Substitutions in a minibinder against a DUF6036 domain

The target was a DUF6036 domain-containing protein from the Bacteroidota/Chlorobiota group, and its sequence here may cover just one domain of that protein.

Target sequence: MNSFEQTLFKLDEFCKDTSIKYAVVGGVAVISYDYQRTTKDIDITVLCKLEQIKEIHDKFVKEYQPVYDDSLNFFSRNFVLPLKDKITNVRIDVIAGLTIFDDTIISRRQRKKLGESEFYICTLEDLILYKLFASRHLDLGDVENLLIRNKNSIDKNYLVSTAEKFKELEREDIVKNLNKLLQDVK

The site was formed from helices, loops and a short piece of strand, with a largely nonpolar surface bordered by charged side chains. Facing it was a helical minibinder of 67 residues.

Starting binder sequence: MTREEMKQAVKKKLKSKRNHRLLDKWFAQEPSDETVNLVVSHLLDTPDSEESAFYLITAALMDNLAQ

Predicted starting complex, target first:
Amino acid sequence: MNSFEQTLFKLDEFCKDTSIKYAVVGGVAVISYDYQRTTKDIDITVLCKLEQIKEIHDKFVKEYQPVYDDSLNFFSRNFVLPLKDKITNVRIDVIAGLTIFDDTIISRRQRKKLGESEFYICTLEDLILYKLFASRHLDLGDVENLLIRNKNSIDKNYLVSTAEKFKELEREDIVKNLNKLLQDVK
Amino acid sequence: MTREEMKQAVKKKLKSKRNHRLLDKWFAQEPSDETVNLVVSHLLDTPDSEESAFYLITAALMDNLAQ
Repeated sequence: MNSFEQTLFKLDEFCKDTSIKYAVVGGVAVISYDYQRTTKDIDITVLCKLEQIKEIHDKFVKEYQPVYDDSLNFFSRNFVLPLKDKITNVRIDVIAGLTIFDDTIISRRQRKKLGESEFYICTLEDLILYKLFASRHLDLGDVENLLIRNKNSIDKNYLVSTAEKFKELEREDIVKNLNKLLQDVK
Repeated sequence: MTREEMKQAVKKKLKSKRNHRLLDKWFAQEPSDETVNLVVSHLLDTPDSEESAFYLITAALMDNLAQ
């Protein structure tokens, strides 16, 4: 079991033992859907209400090394908790899943295997929506590749109907980008 | 503090016009006093960026829309 698989295995066991509901997102999710890309970081979203930020932080920092000395304030202010596995040094970003979209990602999560490790991952459709929602470092190339490689299995109706909900948040860009990519993939 | 005073305090801290509009929309949905106090105290505690504030306001809006 390599360091990356070891960290994923331990993370799944940790979340189970602490009753934290999570789903892997980001680069690990992209690779899992048959897109060739190197990733160094594990990104997870966790089921979280605003009042639970301290509780979740304190659980993670008992077992993981925070990247920043003032990690509770960083988590509370940015809604991301950067960590390292203490043994493997593999980087983990824990995202406070505050939105109902995060709740949906976690409720729809799938069990996946990488080597001998098993862990929860977001659906392909939710990964696409997650990448379009992220305002920072949007990689439309990843979304295009996911759509191309999976065009016959993707639930396009779910993608479009879910993207429409972001109009209420002044994120019409999500709908525009999704529709353009769906059209280009044809 | 009244709801209006809390809303204006947050608007004074945030620069983004989009965040101001979304905040107005959220307050117009009349969330509970408990929710308002929690979200406002976090917004006043200074998300490090307008993007972090947007994420929290978005979470609050989505939660109300689902109810």

The binder's fourth helix lay across target residues F79, L98, T99, I100, F133 and L169. Its second helix ran beside target E168, E170 and R171, while its third helix and the following loop faced target L50 and R77. Each new design was built on the best one so far, the working design, and compared with it. Every structure, and every gain, loss or tie, came from computation and not from measurement.

The first design combined L38F/H42K/D45N/L65A, and its computed binding went down sharply. Binder F38 still lay against target L50 and also reached target E51. However, K42 gave up the histidine's contact with target L50, and A65 was too short to reach target E168 as the leucine had. N45 lost a faint contact with target R77, although the neighboring binder T46 gained a backbone hydrogen bond to that arginine. Thinner packing at both ends of the interface may have contributed, but no single substitution could be blamed.

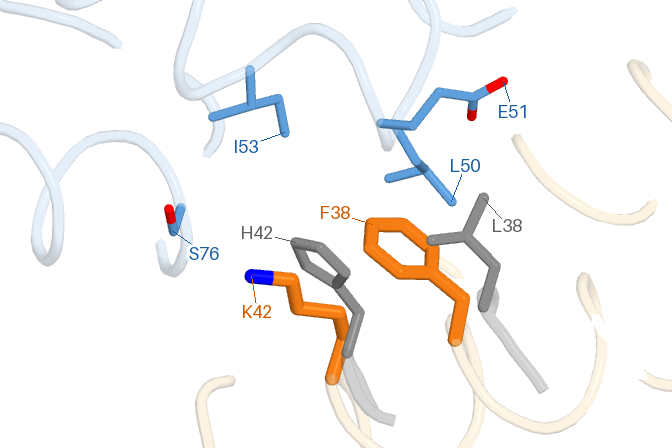
L38F and H42K near target L50, E51, I53 and S76, with old side chains in gray, new ones in orange and target residues in blue. Only one of the repeated predictions is pictured each time, with dashes for its possible hydrogen bonds; the text goes by what most predictions agree on, which may be fewer bonds.

With S49P, the binder was predicted to bind worse. Neither serine nor proline at this loop position held a lasting contact with the target, so the contacts did not explain the drop. Proline restricts the backbone, and it may have disturbed the turn into the fourth helix.

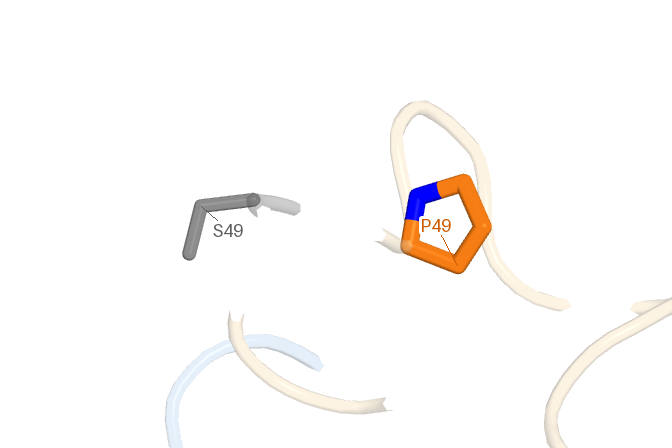
S49P, with the old binder laid onto the new pose and no target residue close enough to be drawn.

Next came F54E, in the fourth helix, and predicted affinity was higher. The phenylalanine had rested against target R171, whereas the glutamate only grazed it, and binder R21 added packing against target E170. An acidic side chain plausibly suited an edge bearing target R136 and R171, though no salt bridge from E54 appeared in this model. This became the working design.

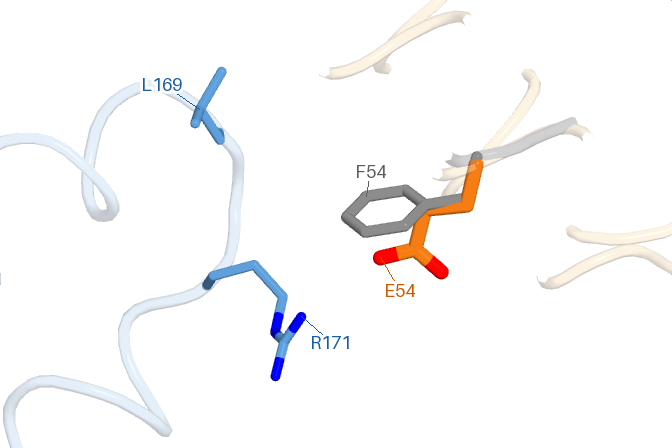
F54E beside target L169 and R171.

L61P sent computed binding far down. Binder L61 had sat against target L169, and the proline lost that contact. Its neighbor, binder M62, also came away from target F166 and L169. Proline lacks the backbone NH that a helix uses for hydrogen bonding, so it probably distorted this end of the fourth helix as well as removing a nonpolar side chain.

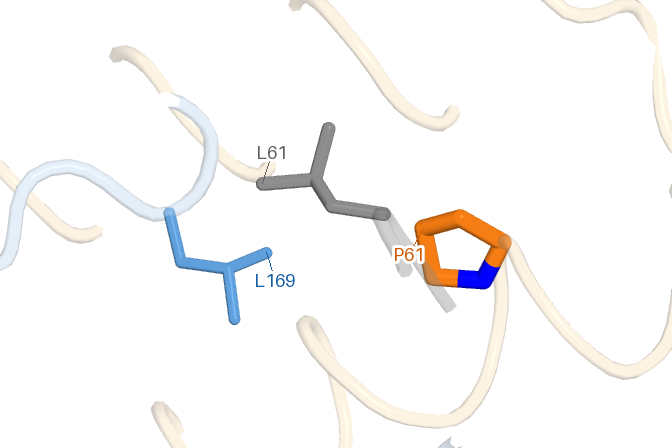
L61P beside target L169.

V39Y left predicted affinity about the same. In the third helix, the valine had only brushed target L50, and the larger tyrosine made fuller contact. Binder L38, H42 and L56 already met that leucine, so perhaps there was little to gain by covering it further. The valine stayed.

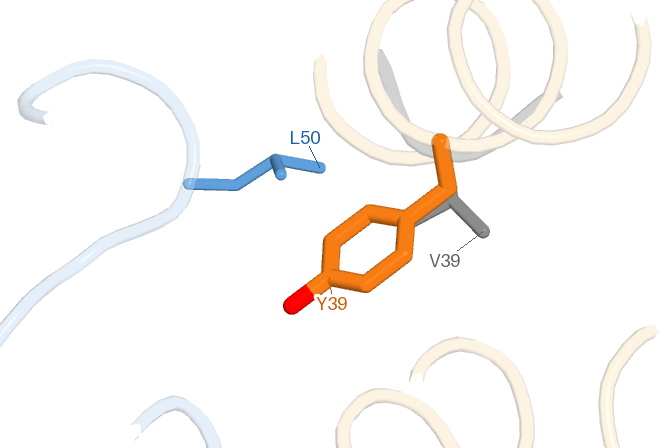
V39Y beside target L50.

The design carrying M62Y was predicted to bind worse. Binder M62 had nestled among target T99, I100, F101, F166 and L169. Tyrosine kept most of these neighbors but lost F166. A flexible methionine can follow the shape of an irregular nonpolar hollow, and the rigid ring with its polar tip seemed to fit less well.

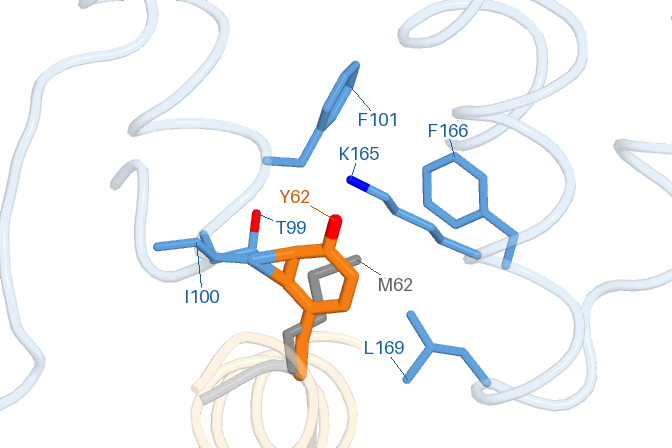
M62Y among target T99, I100, F101, K165, F166 and L169.

For A66R, near the binder's C terminus, computed binding was essentially unchanged. The alanine had just skimmed target I100, while the arginine lay along it and formed a salt bridge with target D103. An exposed ion pair competes with water and restrains a long side chain, which may be why the added contacts brought no net benefit. The alanine was retained.

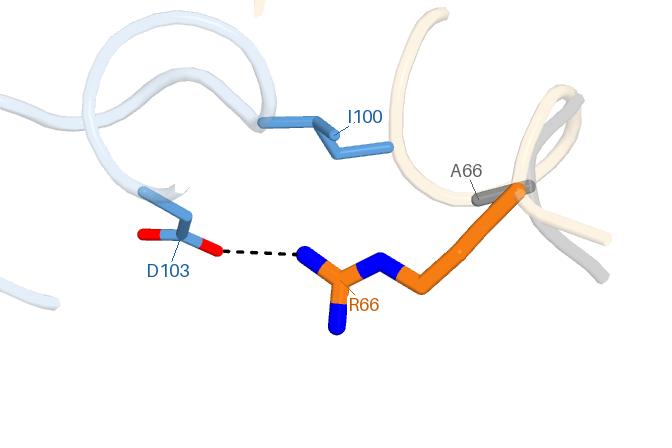
A66R beside target I100 and D103.

L38I/Y55F/L56I/A59G gave a much lower predicted affinity. The complex could no longer be modelled reliably, so the new contacts were unknown. In the working design, binder L38 had met target L50 and E51, L56 had met target L50 and F79, and A59 had sat against target L98 and T99. Binder Y55 had lain among target F79, L98, T99 and F133, with hydrogen bonds to target D102 and the backbone of target A96 and L98. Phenylalanine lacks tyrosine's hydroxyl, glycine tends to loosen a helix, and isoleucine branches closer to the backbone than leucine. Any of these could have mattered.

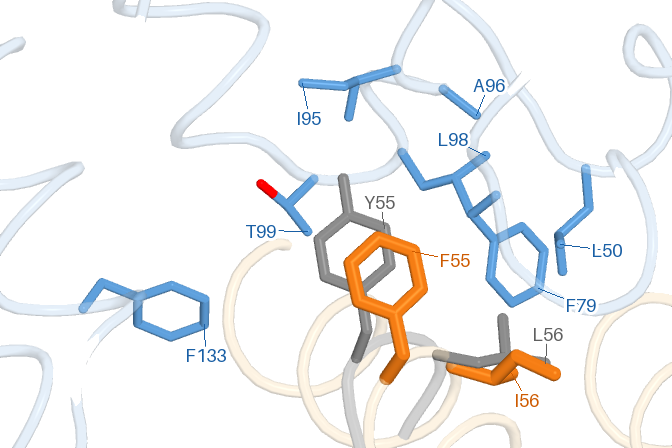
Y55F and L56I with target L50, F79, I95, A96, L98, T99 and F133.

Computed binding also fell a long way with R18L/R21M/E54L/M62Y. In the second helix, L18 lost the arginine's hydrogen bond to the backbone of target E170. M21 still touched that glutamate but could not form a salt bridge, a role that binder K25 took up. L54 made no persistent target contact, and Y62 retained only target I100 and L169. M62Y had already been unfavorable alone, so it probably accounted for part of the loss, while the share of the others remained unresolved.

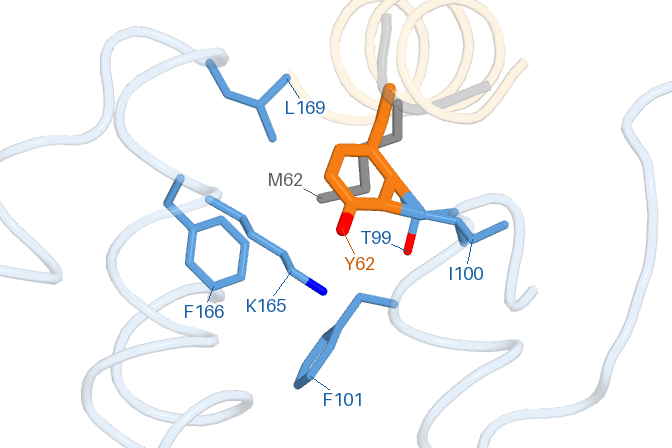
M62Y, as modelled in this combination, with target T99, I100, F101, K165, F166 and L169.

The combination K25H/Y55I/T58I/A59E was predicted to bind far worse. Binder H25 preserved the hydrogen bond to the backbone of target E168, and I58 stayed against target F133 and L169. I55, though, reached only target F79 and L98 and made none of the tyrosine's hydrogen bonds. E59 put a charge against target L98 and T99, where a small nonpolar alanine had been. Elsewhere, binder E54 gained a salt bridge with target R171 and binder M62 lost target F166. The changes at 55 and 59 were plausible causes, although this design separated neither from the rest.

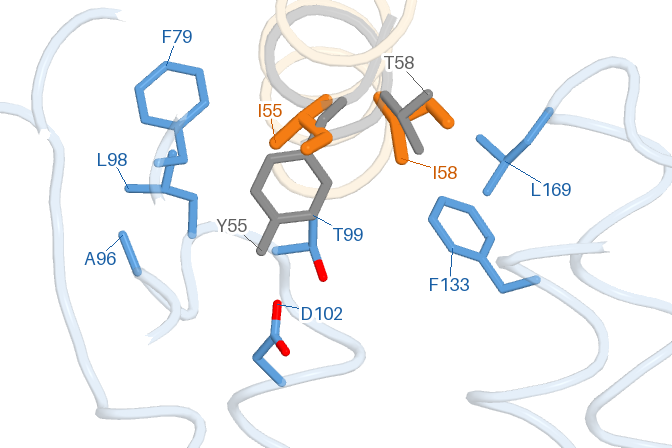
Y55I and T58I with target F79, A96, L98, T99, D102, F133 and L169.

R21L made no appreciable difference to computed binding. The leucine kept contact with target E170 and lost the arginine's salt bridge, but binder K25 formed one with the same glutamate. A nearby positive residue could apparently stand in, which suggested that this bridge was not the main loss in the earlier design containing R21M. The working design kept R21.

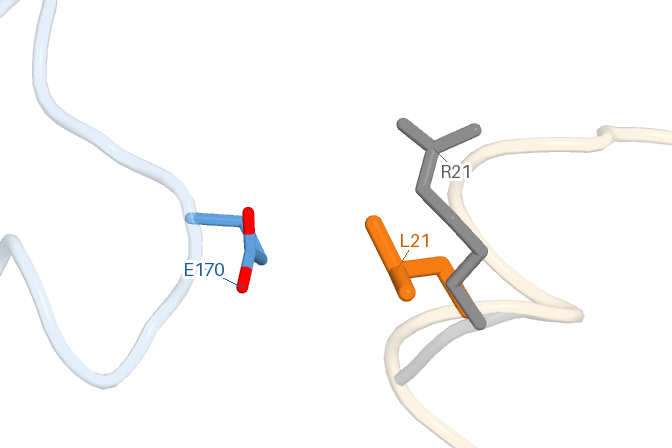
R21L beside target E170.

Predicted affinity was lower for L38M/S52V/L56M/L61I. The replacements at 38, 56 and 61 largely preserved their nonpolar contacts. Binder V52 touched target N78 and F79 but lost the serine's hydrogen bond to the backbone of target R77. Farther along the helix, binder M62 lost target F166 and L169, while binder N64 gained hydrogen bonds to target K49 and the backbone of target T99. This hinted at a shifted helix whose new polar contacts did not repay the losses, without identifying which substitution was responsible.

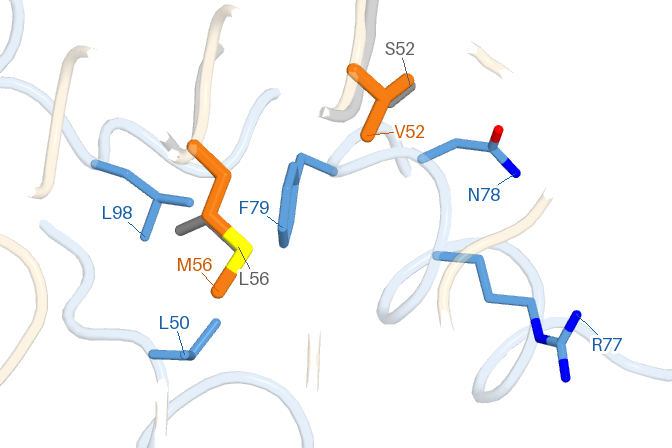
S52V and L56M with target L50, R77, N78, F79 and L98.

With Y55T alone, computed binding went down. Threonine touched only target F79, giving up target L98, T99 and F133 and all of the tyrosine's hydrogen bonds. Binder S52 also slipped off target F79, though binder A66 gained contact with target I100. Threonine has a hydroxyl too, but it presumably sat too near the helix to reach the same partners.

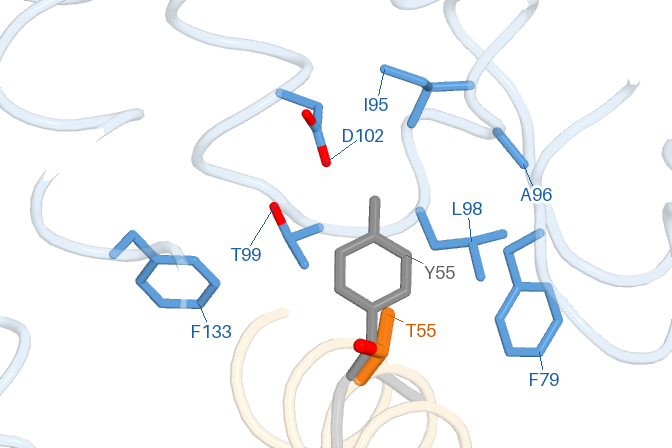
Y55T with target F79, I95, A96, L98, T99, D102 and F133.

Y55R, at the same position, was likewise predicted to bind worse. The long arginine touched target F79 and hydrogen bonded to the backbone of target A96, but it missed target L98, T99, D102 and F133. Reach alone was apparently insufficient. Together with the threonine result, this suggested that the site favored a broad ring and a polar tip in one side chain.

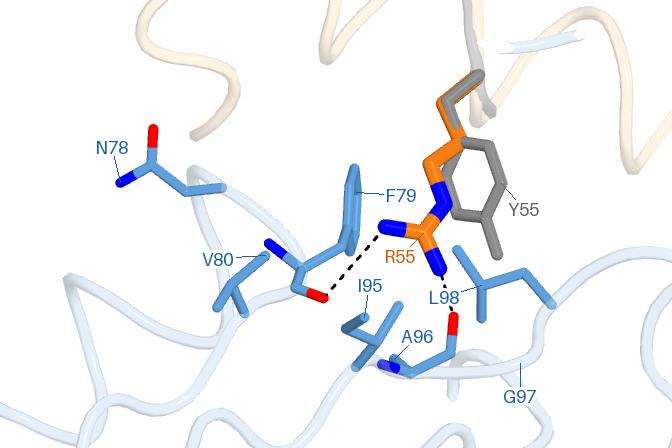
Y55R with target N78, F79, V80, I95, A96, G97 and L98.

P47L, in the loop before the fourth helix, made computed binding go up. The proline had only just reached target R77. Leucine settled against both target R77 and F79, and at the far end binder A66 gained contact with target I100. The leucine probably extended the nonpolar cover over the phenylalanine and the arginine's hydrocarbon stem, and a freer backbone may also have helped. It joined F54E in the working design.

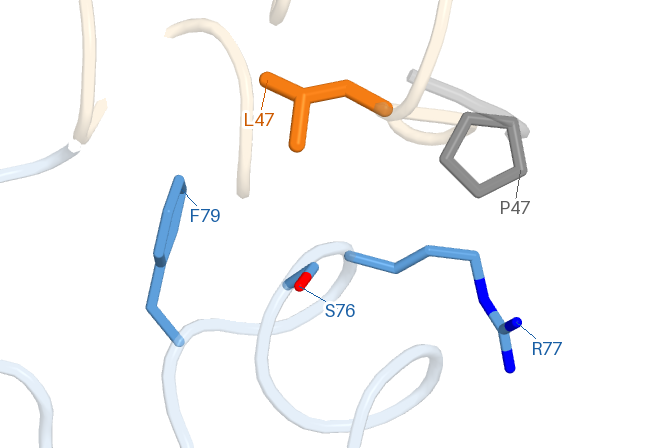
P47L near target S76, R77 and F79, with the old binder laid onto the new pose.

R18I/A28D/Q29E/D63N was predicted to bind better. Binder R18 had touched target E170 but held its positive charge near target R136 and R171. Isoleucine removed that charge and made only slight contact. Positions 28 and 29 had no stable target contact before or after. Binder D63 had scarcely met target I100, whereas N63 lay against target T99 and hydrogen bonded to the backbone of target L98 and I100. Meanwhile, binder K25 lost its hydrogen bond to the backbone of target E168, and Y55 lost its bond to target D102. Reduced repulsion and the new backbone bonds were both reasonable explanations, but neither was isolated, and R18L had removed the same charge in a design that fared badly. All four substitutions were carried forward.

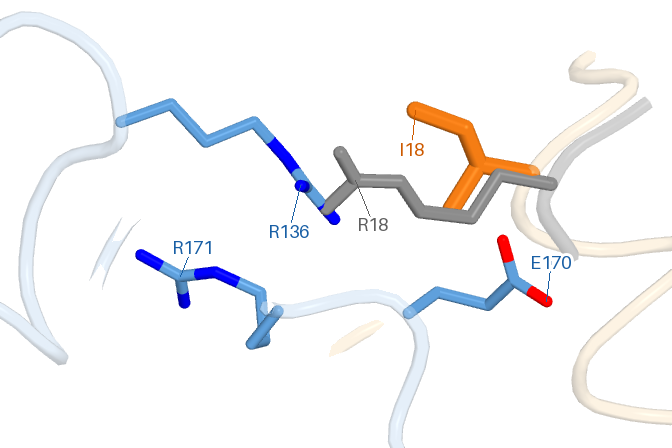
R18I near target R136, E170 and R171.

The best design overall therefore carried R18I/A28D/Q29E/P47L/F54E/D63N. Its predicted affinity was far higher than that of the starting binder, and its interface was modelled with confidence, now with binder E54 forming a salt bridge to target R136.

Final binder sequence: MTREEMKQAVKKKLKSKINHRLLDKWFDEEPSDETVNLVVSHLLDTLDSEESAEYLITAALMNNLAQ

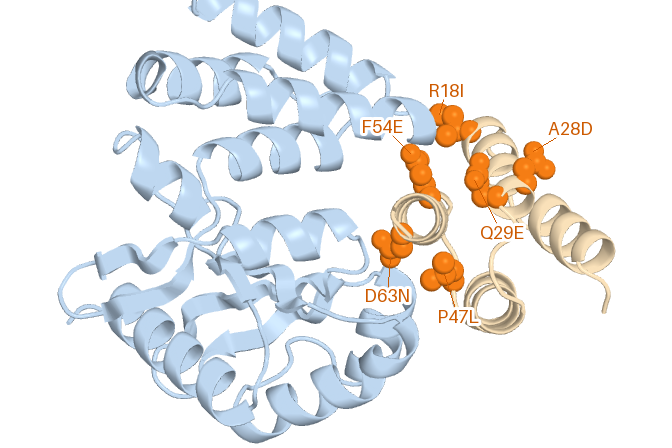
The whole final complex, with the target in pale blue, the binder in pale orange and side chains that differ from the start as orange spheres.

For this target, the predictions favored an unbroken fourth helix carrying the core of the interface. They preferred tyrosine at binder position 55, to cover target F79, L98, T99 and F133 and bond to the target backbone, and flexible methionine at 62, to reach target F166 and L169. Around these, the best design kept nonpolar L56 and L61, compact T58 and A59, and S52 bonded to the backbone of target R77, though these were changed mostly in groups.

At the edges, the predictions favored leucine at binder position 47 against target R77 and F79, and glutamate at 54 near the target's arginines. With less certainty, they supported an uncharged residue at 18, asparagine at 63 and a positive side chain at 21 or 25 for target E170. Extra contacts from 39 or 66 brought no computed gain. The changes they argued against were proline at 49 or 61, tyrosine at 62, and replacing the tyrosine at 55.